The target is a dehydratase from Xanthomonas, or possibly one domain of it, with this sequence: MVVLDHVLQAVEALHGPRAAARLPQVKFVQPLLPGQTASILLEGEGPRWRFRVQRDDALLVSGELVAEAAA

Its binding site spans one face of a helix, a neighbouring strand and nearby loops. The binder is a nanobody of 124 residues, which begins as: QVKLEESGGGSVQTGGSLRLTCAASGRTSGLFTMGWFRQAPGKEREFVSGILIGNGRTGYADSVKGRFTISRDNAKNTVDLQMNSLKPEDTAIYYCAADKRIAINGFDFKYDYWGQGTQVTVSS

Backbone model:
């Protein structure tokens, strides 16, 4: 769950506050341990994004996020 | 294609200051993380500082924290590194780096785009 919190925070940092986030697809490949540096590739303009979380060359998580702008 | 061009390097005495600028050109709309790395002769390249373009969150290597400040100007597609209280140990080639990925926790990861580097020399 911590890594998915990072994905939502990244979306909010780039696109503004979000409400009612849903994760239609998530694939966990490897964990992201506390304090480890990683990066998110985020694709889309909203309200739907595809994401990949990587640590160097290793994929950790991939999926889709759907979230509308907060009113 | 993204191009990164560093400027502002030079020579300064211990305790002095320099301001580096990295200008991004080309297909910059997909860049979300920018940062600075440095490489001294005979050493491996090391992380210095990073910034998220979207919200301005910053990170610093312990060796420069409190002395260096990274900032951005999204209208100009530039990122600056203000370097104060410079020490001889800061002597290195400083490289600007950028990536379309968004940093989690730290900024020290493998960036896709790199500048050519600018020399910073700090004399005793």
């Amino acid at each position: 769950m911590v890594v998915l919190d990072h994905v939502l925070q990244a979306v909010e940092a780039l696109h503004g506050p979000r409400a009612a986030a849903r994760l239609p697809q998530v694939k966990f490949v490897q964990p992201l341990l506390p304090g480890q540096t990683a990066s998110i590739l985020l694709e889309g303009e909203g309200p739907r994004w595809r994401f990949r979380v990587q640590r160097d060359d290793a994929l950790l998580v991939s999926g889709e996020l759907v979230a509308e702008a907060a009113a | 294609q993204v191009k990164l061009e560093e400027s502002g390097g030079g020579s300064v005495q211990t305790g002095g200051s320099l301001r580096l600028t990295c200008a991004a050109s080309g297909r910059t709309s997909g860049l979300f993380t920018m940062g600075w790395f440095r490489q001294a002769p005979g050493k491996e390249r090391e992380f210095v500082s990073g910034i998220l373009i979207g919200n301005g969150r910053t990170g610093y290597a312990d060796s420069v924290k409190g002395r260096f400040t990274i900032s951005r100007d999204n209208a100009k597609n530039t990122v600056d590194l203000q370097m104060n209280s410079l020490k001889p140990e800061d002597t290195a080639i400083y490289y600007c780096a950028a990536d379309k990925r968004i940093a989690i926790n730290g900024f020290d990861f493998k960036y896709d785009y790199w500048g050519q580097g600018t020399q910073v020399t700090v004399s005793s």

Both chains are numbered sequentially, without an antibody numbering scheme. All structures and effects on binding described here are computed, and none is measured. Each candidate is compared with the parent sequence, the best design up to that point.

One would expect the first candidate, F32N with N55D, to bind much more weakly than the parent sequence. The binder's F32, in CDR1, rests against the target's L14, while N55, in CDR2, grazes the target's A13. The candidate has no reliable placement. Losing a ring beside leucine is a plausible cause, but the mutations are not separated here.

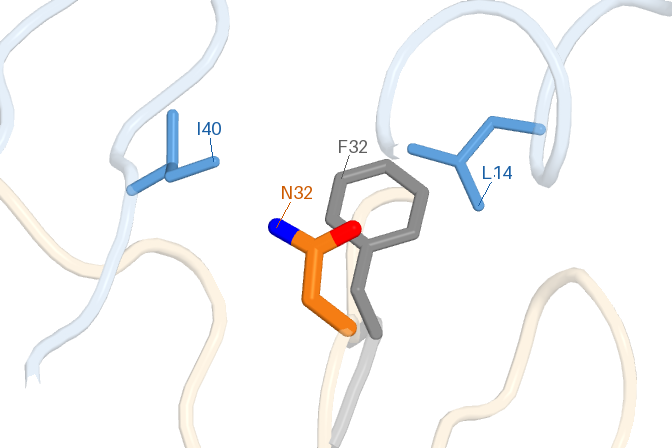
F32N overlaid on the parent's pose near L14 and I40, with the old side chain gray, the new one orange and target residues blue. Dashes in these pictures mark polar contacts in a single prediction; some don't hold up in repeat predictions, and the text doesn't count them.

I104T is predicted to be a loser for binding. In CDR3, I104 lies against the target's H6, A38 and I40, pairing its backbone with A38. Threonine keeps these contacts and adds hydrogen bonds to H6 and A38. The binder's R101 also gains one to the target's S39, although N105 loses its bond to the target's Q36. The added polar contacts apparently cannot replace isoleucine's larger nonpolar surface.

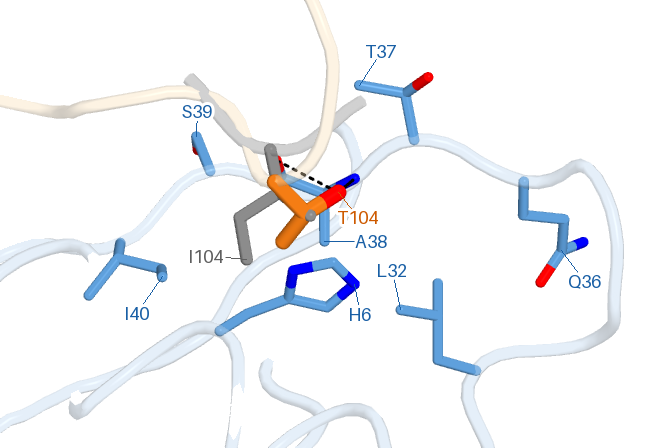
I104T among the target's H6, A38 and I40.

The model suggests that G54S with I104G leaves affinity far lower than before. The binder's G54 only skims the target's A13, whereas I104 is well embedded, and the candidate finds no dependable pose. Removing the isoleucine side chain probably empties its niche and loosens the loop, though serine may contribute.

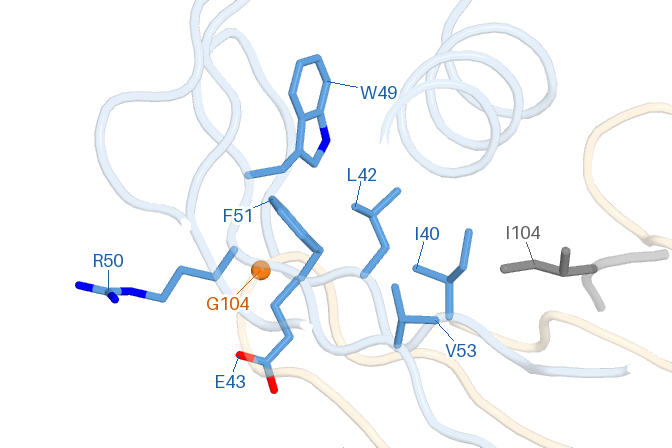
I104G overlaid on the parent's pose, with target residues including I40, L42 and F51.

As a result of N105D, much predicted affinity is lost. The binder's N105 sits against the target's G35 and Q36 and hydrogen-bonds to the Q36 backbone. With aspartate, the binding mode becomes uncertain. An amide can donate a hydrogen bond to a backbone carbonyl and a carboxylate cannot, which may explain the loss.

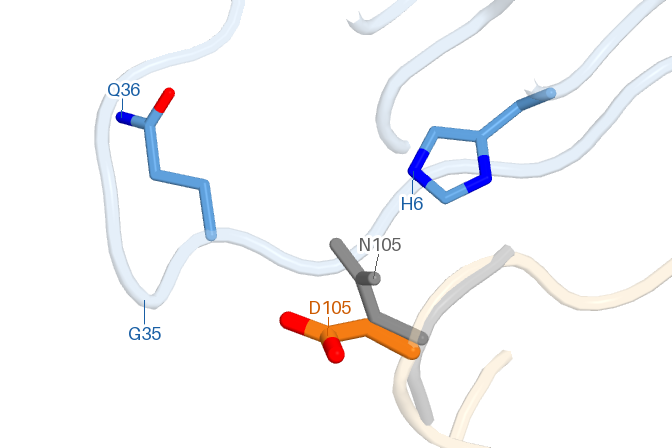
N105D beside the target's H6, G35 and Q36.

The G106D candidate is expected to bind far less tightly. The binder's G106 makes only glancing contact with the target's T37, yet aspartate leaves the complex without a settled arrangement. The loop may need glycine's small size or its freedom to turn.

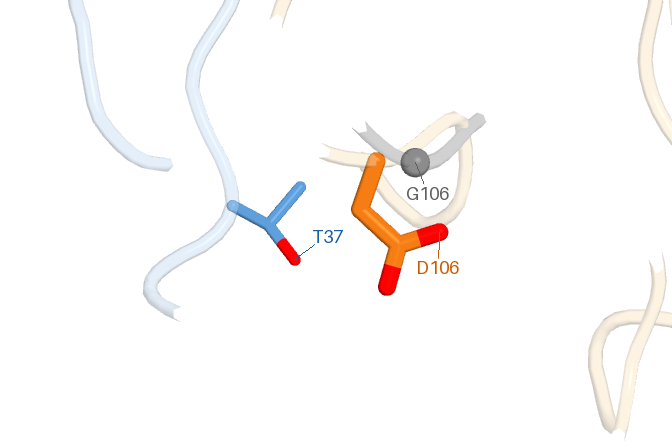
G106D next to the target's T37.

The prediction makes N55D with D108N a winner, and this candidate becomes the parent sequence. Position 55 still grazes the target's A13, and position 108 its T37. Elsewhere, hydrogen bonds involving backbone atoms appear from the binder's N105 to the target's T37 and from the binder's K110 to the target's D56. Moving a negative charge from CDR3 to CDR2 may help the loop settle, but neither mutation can be credited alone.

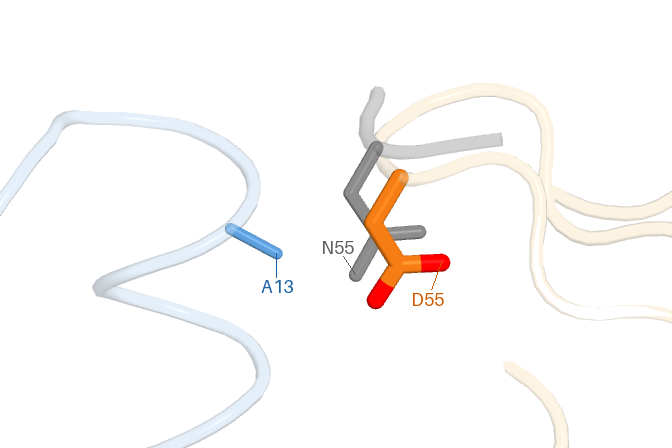
N55D near the target's A13.

In the model, K100R leaves affinity about where it was. The binder's K100 leans on the target's L41, while arginine only brushes I40 and L41 and the binder's D55 moves closer to A13. Both side chains are long and positive, which may make them interchangeable. Lysine stays.

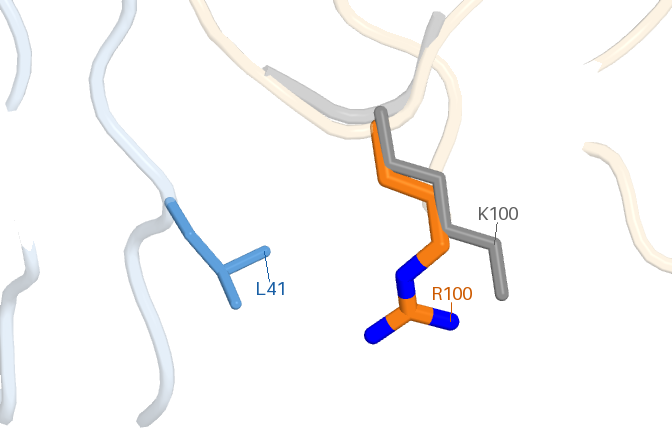
K100R beside the target's L41.

With G30I, predicted affinity is essentially neither gained nor lost. Neither residue at this CDR1 position touches the target consistently. The recently acquired bonds from the binder's N105 and K110 disappear, suggesting that they are not decisive. The parent sequence is kept.

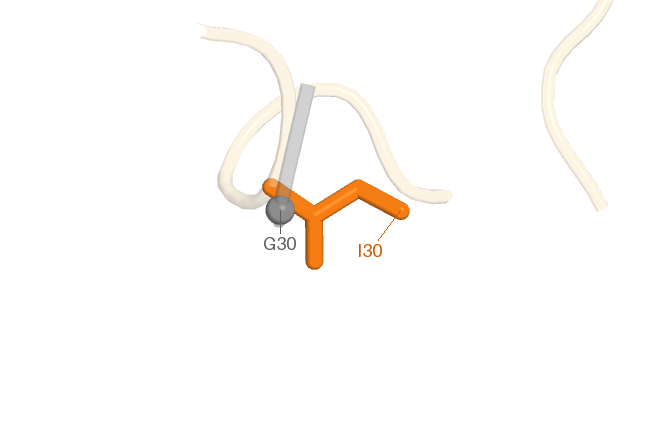
G30I, with no target residue close enough to draw.

One would expect K100E with A103Y to weaken binding greatly. The binder's K100 contacts the target's L41, and A103 lightly touches A38 and S39, between residues that pair with the target strand. No trustworthy pose remains. Either the reversed charge or the bulky ring could be responsible.

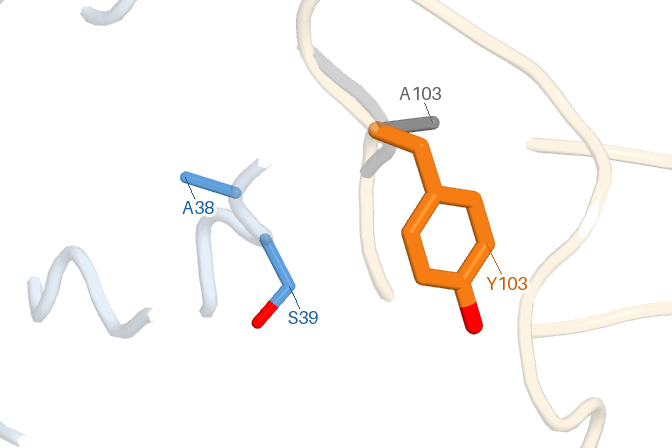
A103Y next to the target's A38 and S39.

F32L with D55S comes out a heavy loser in predicted binding. The mutations replace the binder's ring against the target's L14 and its charge near A13, and the model cannot place the candidate with confidence. Leucine is nonpolar too, so shape may matter at position 32, unless the loss of aspartate is the cause.

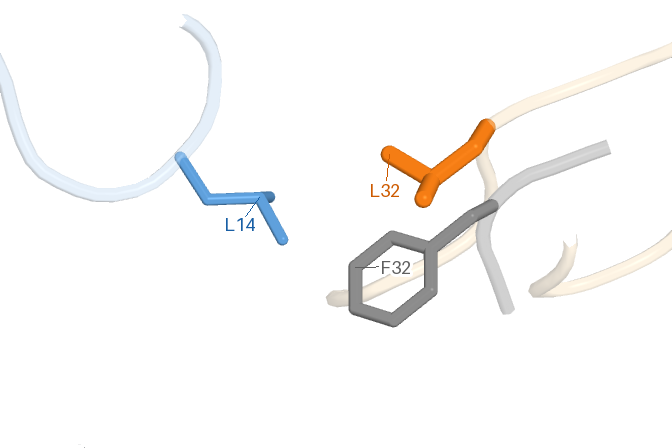
F32L beside the target's L14.

The model suggests that F32H leaves affinity much lower than before. The parent's phenylalanine meets the target's L14, whereas the histidine candidate has no well-defined position on the target. In this background, a smaller, more polar ring seems unable to sustain the interface.

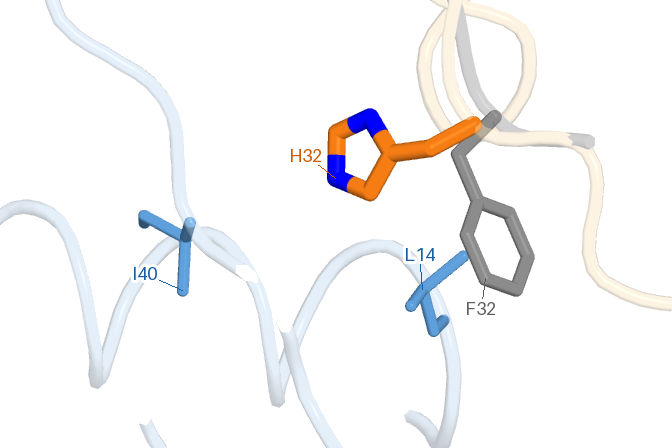
F32H overlaid on the parent's pose near the target's L14 and I40.

As a result of G30I with G54A, predicted affinity is gained, and both mutations are carried forward. The binder's I30 remains out of steady contact, but A54 now presses on the target's A13, which glycine only skimmed. Since G30I alone is neutral in the same parent, alanine is the likelier source of the gain. Its methyl group suits this nonpolar helix surface.

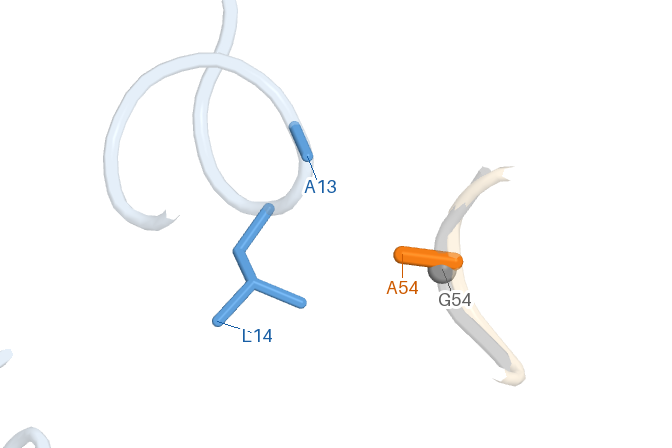
G54A beside the target's A13 and L14.

Made in this new parent sequence, F32H is expected to tighten binding, and it is kept. Histidine rests on the target's L14 just as phenylalanine does, so the contacts do not explain the gain. The same mutation is strongly unfavorable before I30 and A54 are present. Perhaps A54 steadies the contact with the helix enough for a more polar ring to fit.

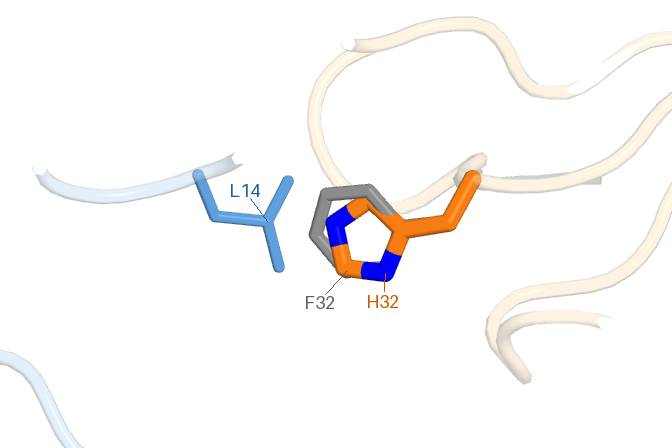
F32H against the target's L14.

A103G with G106Q is predicted to be a loser by a wide margin. In the parent, the binder's A103 grazes the target's A38 and S39, and G106 grazes T37. The candidate lacks a credible pose. The result echoes G106D and fits a need for glycine there, although extra flexibility at 103 could also hurt.

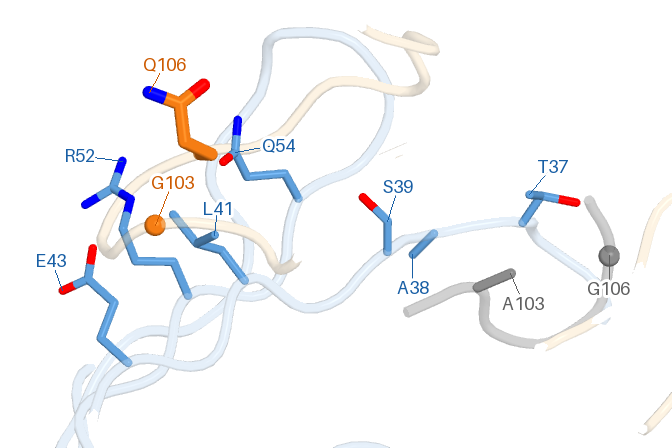
G106Q and A103G overlaid on the parent's pose near the target's T37, A38 and S39.

By the model's account, R101N with N105D leaves affinity far lower. The binder's R101 stretches along the target's S39, I40 and L41, and N105 hydrogen-bonds to Q36 and T37. The candidate's placement is unresolved. N105D alone causes a large loss in an earlier parent, so the cost of shortening R101 cannot be judged.

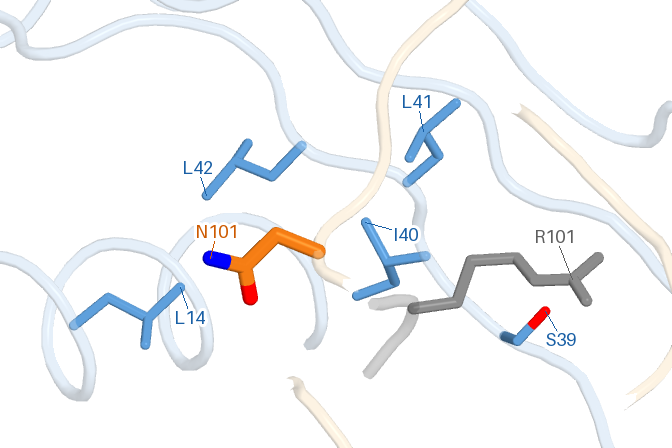
R101N overlaid on the parent's pose near the target's S39, I40 and L41.

With K100R in the current parent sequence, predicted affinity is again about unchanged. This time arginine lies against the target's L41 as lysine does, presumably using its similar hydrocarbon stem. The mutation is not retained.

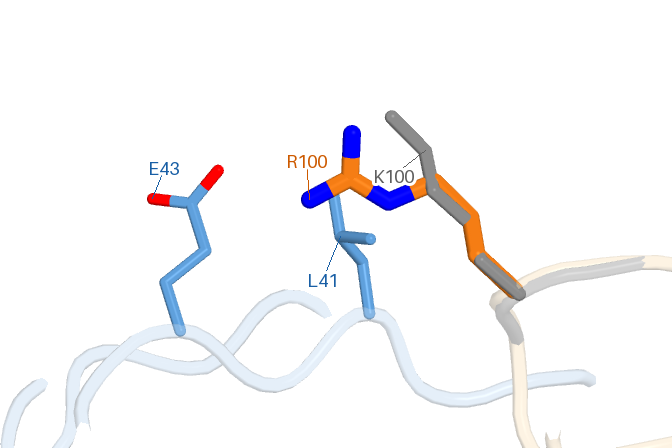
K100R near the target's L41 and E43.

One would expect I102V with N108S to bind far more weakly. The binder's I102 links helix and strand, touching the target's A10 and L14 while pairing its backbone with I40. N108 merely brushes the target's T37. The candidate yields no convincing pose, possibly because valine falls short of the helix, though the serine's part is unknown.

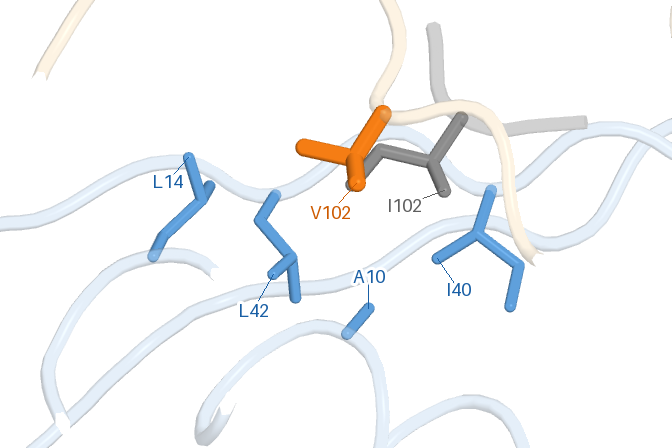
I102V among the target's A10, L14, I40 and L42.

I53L with K100R is predicted to be roughly neutral, and the parent sequence stands. Neither isoleucine nor leucine at CDR2 position 53 holds a contact with the target, and arginine again preserves the contact with its L41. These conservative exchanges appear to leave the interface intact.

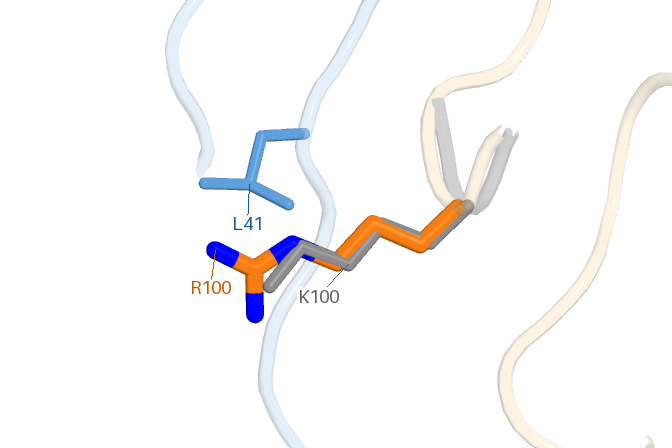
K100R against the target's L41.

The best design overall carries G30I, F32H, G54A, N55D and D108N, and its sequence is: QVKLEESGGGSVQTGGSLRLTCAASGRTSILHTMGWFRQAPGKEREFVSGILIADGRTGYADSVKGRFTISRDNAKNTVDLQMNSLKPEDTAIYYCAADKRIAINGFNFKYDYWGQGTQVTVSS

It is predicted to bind far better than the starting design, with a confidently modelled interface. There the binder's A54 reaches both A13 and L14 of the target, and the binder's K110 forms a salt bridge with the target's D57.

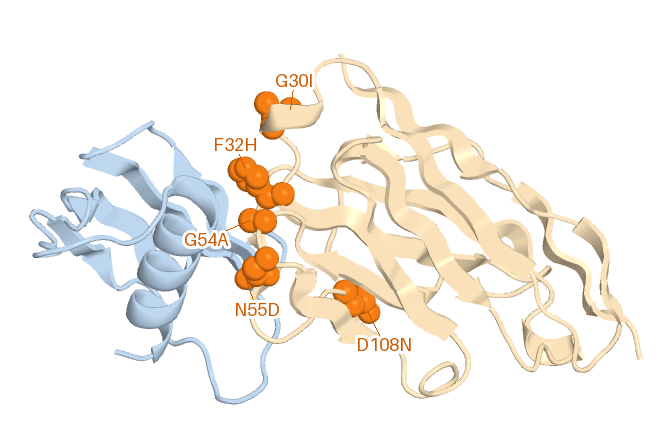
The final complex, with the target pale blue, the binder pale orange and side chains that differ from the start as orange spheres.

For this target, the predictions favor a CDR3 that pairs its backbone with the strand at A38 and I40, with isoleucines at binder positions 102 and 104 covering the nonpolar surface between strand and helix. They favor asparagine at 105, glycine at 106 and either lysine or arginine at 100. The binder's R101 and F109 lie along the strand, though their individual contributions are untested. Against the helix, the preference is for alanine at 54 and a ring at 32, with histidine favored only once I30 and A54 are present. D55 and N108 are favored as a pair.

The predictions argue against aspartate at 105 or 106 and against a smaller, polar residue at 104, even one that adds hydrogen bonds. Shortening I102, changing A103 and reversing the charge at 100 also warrant caution, although each appears only alongside another mutation.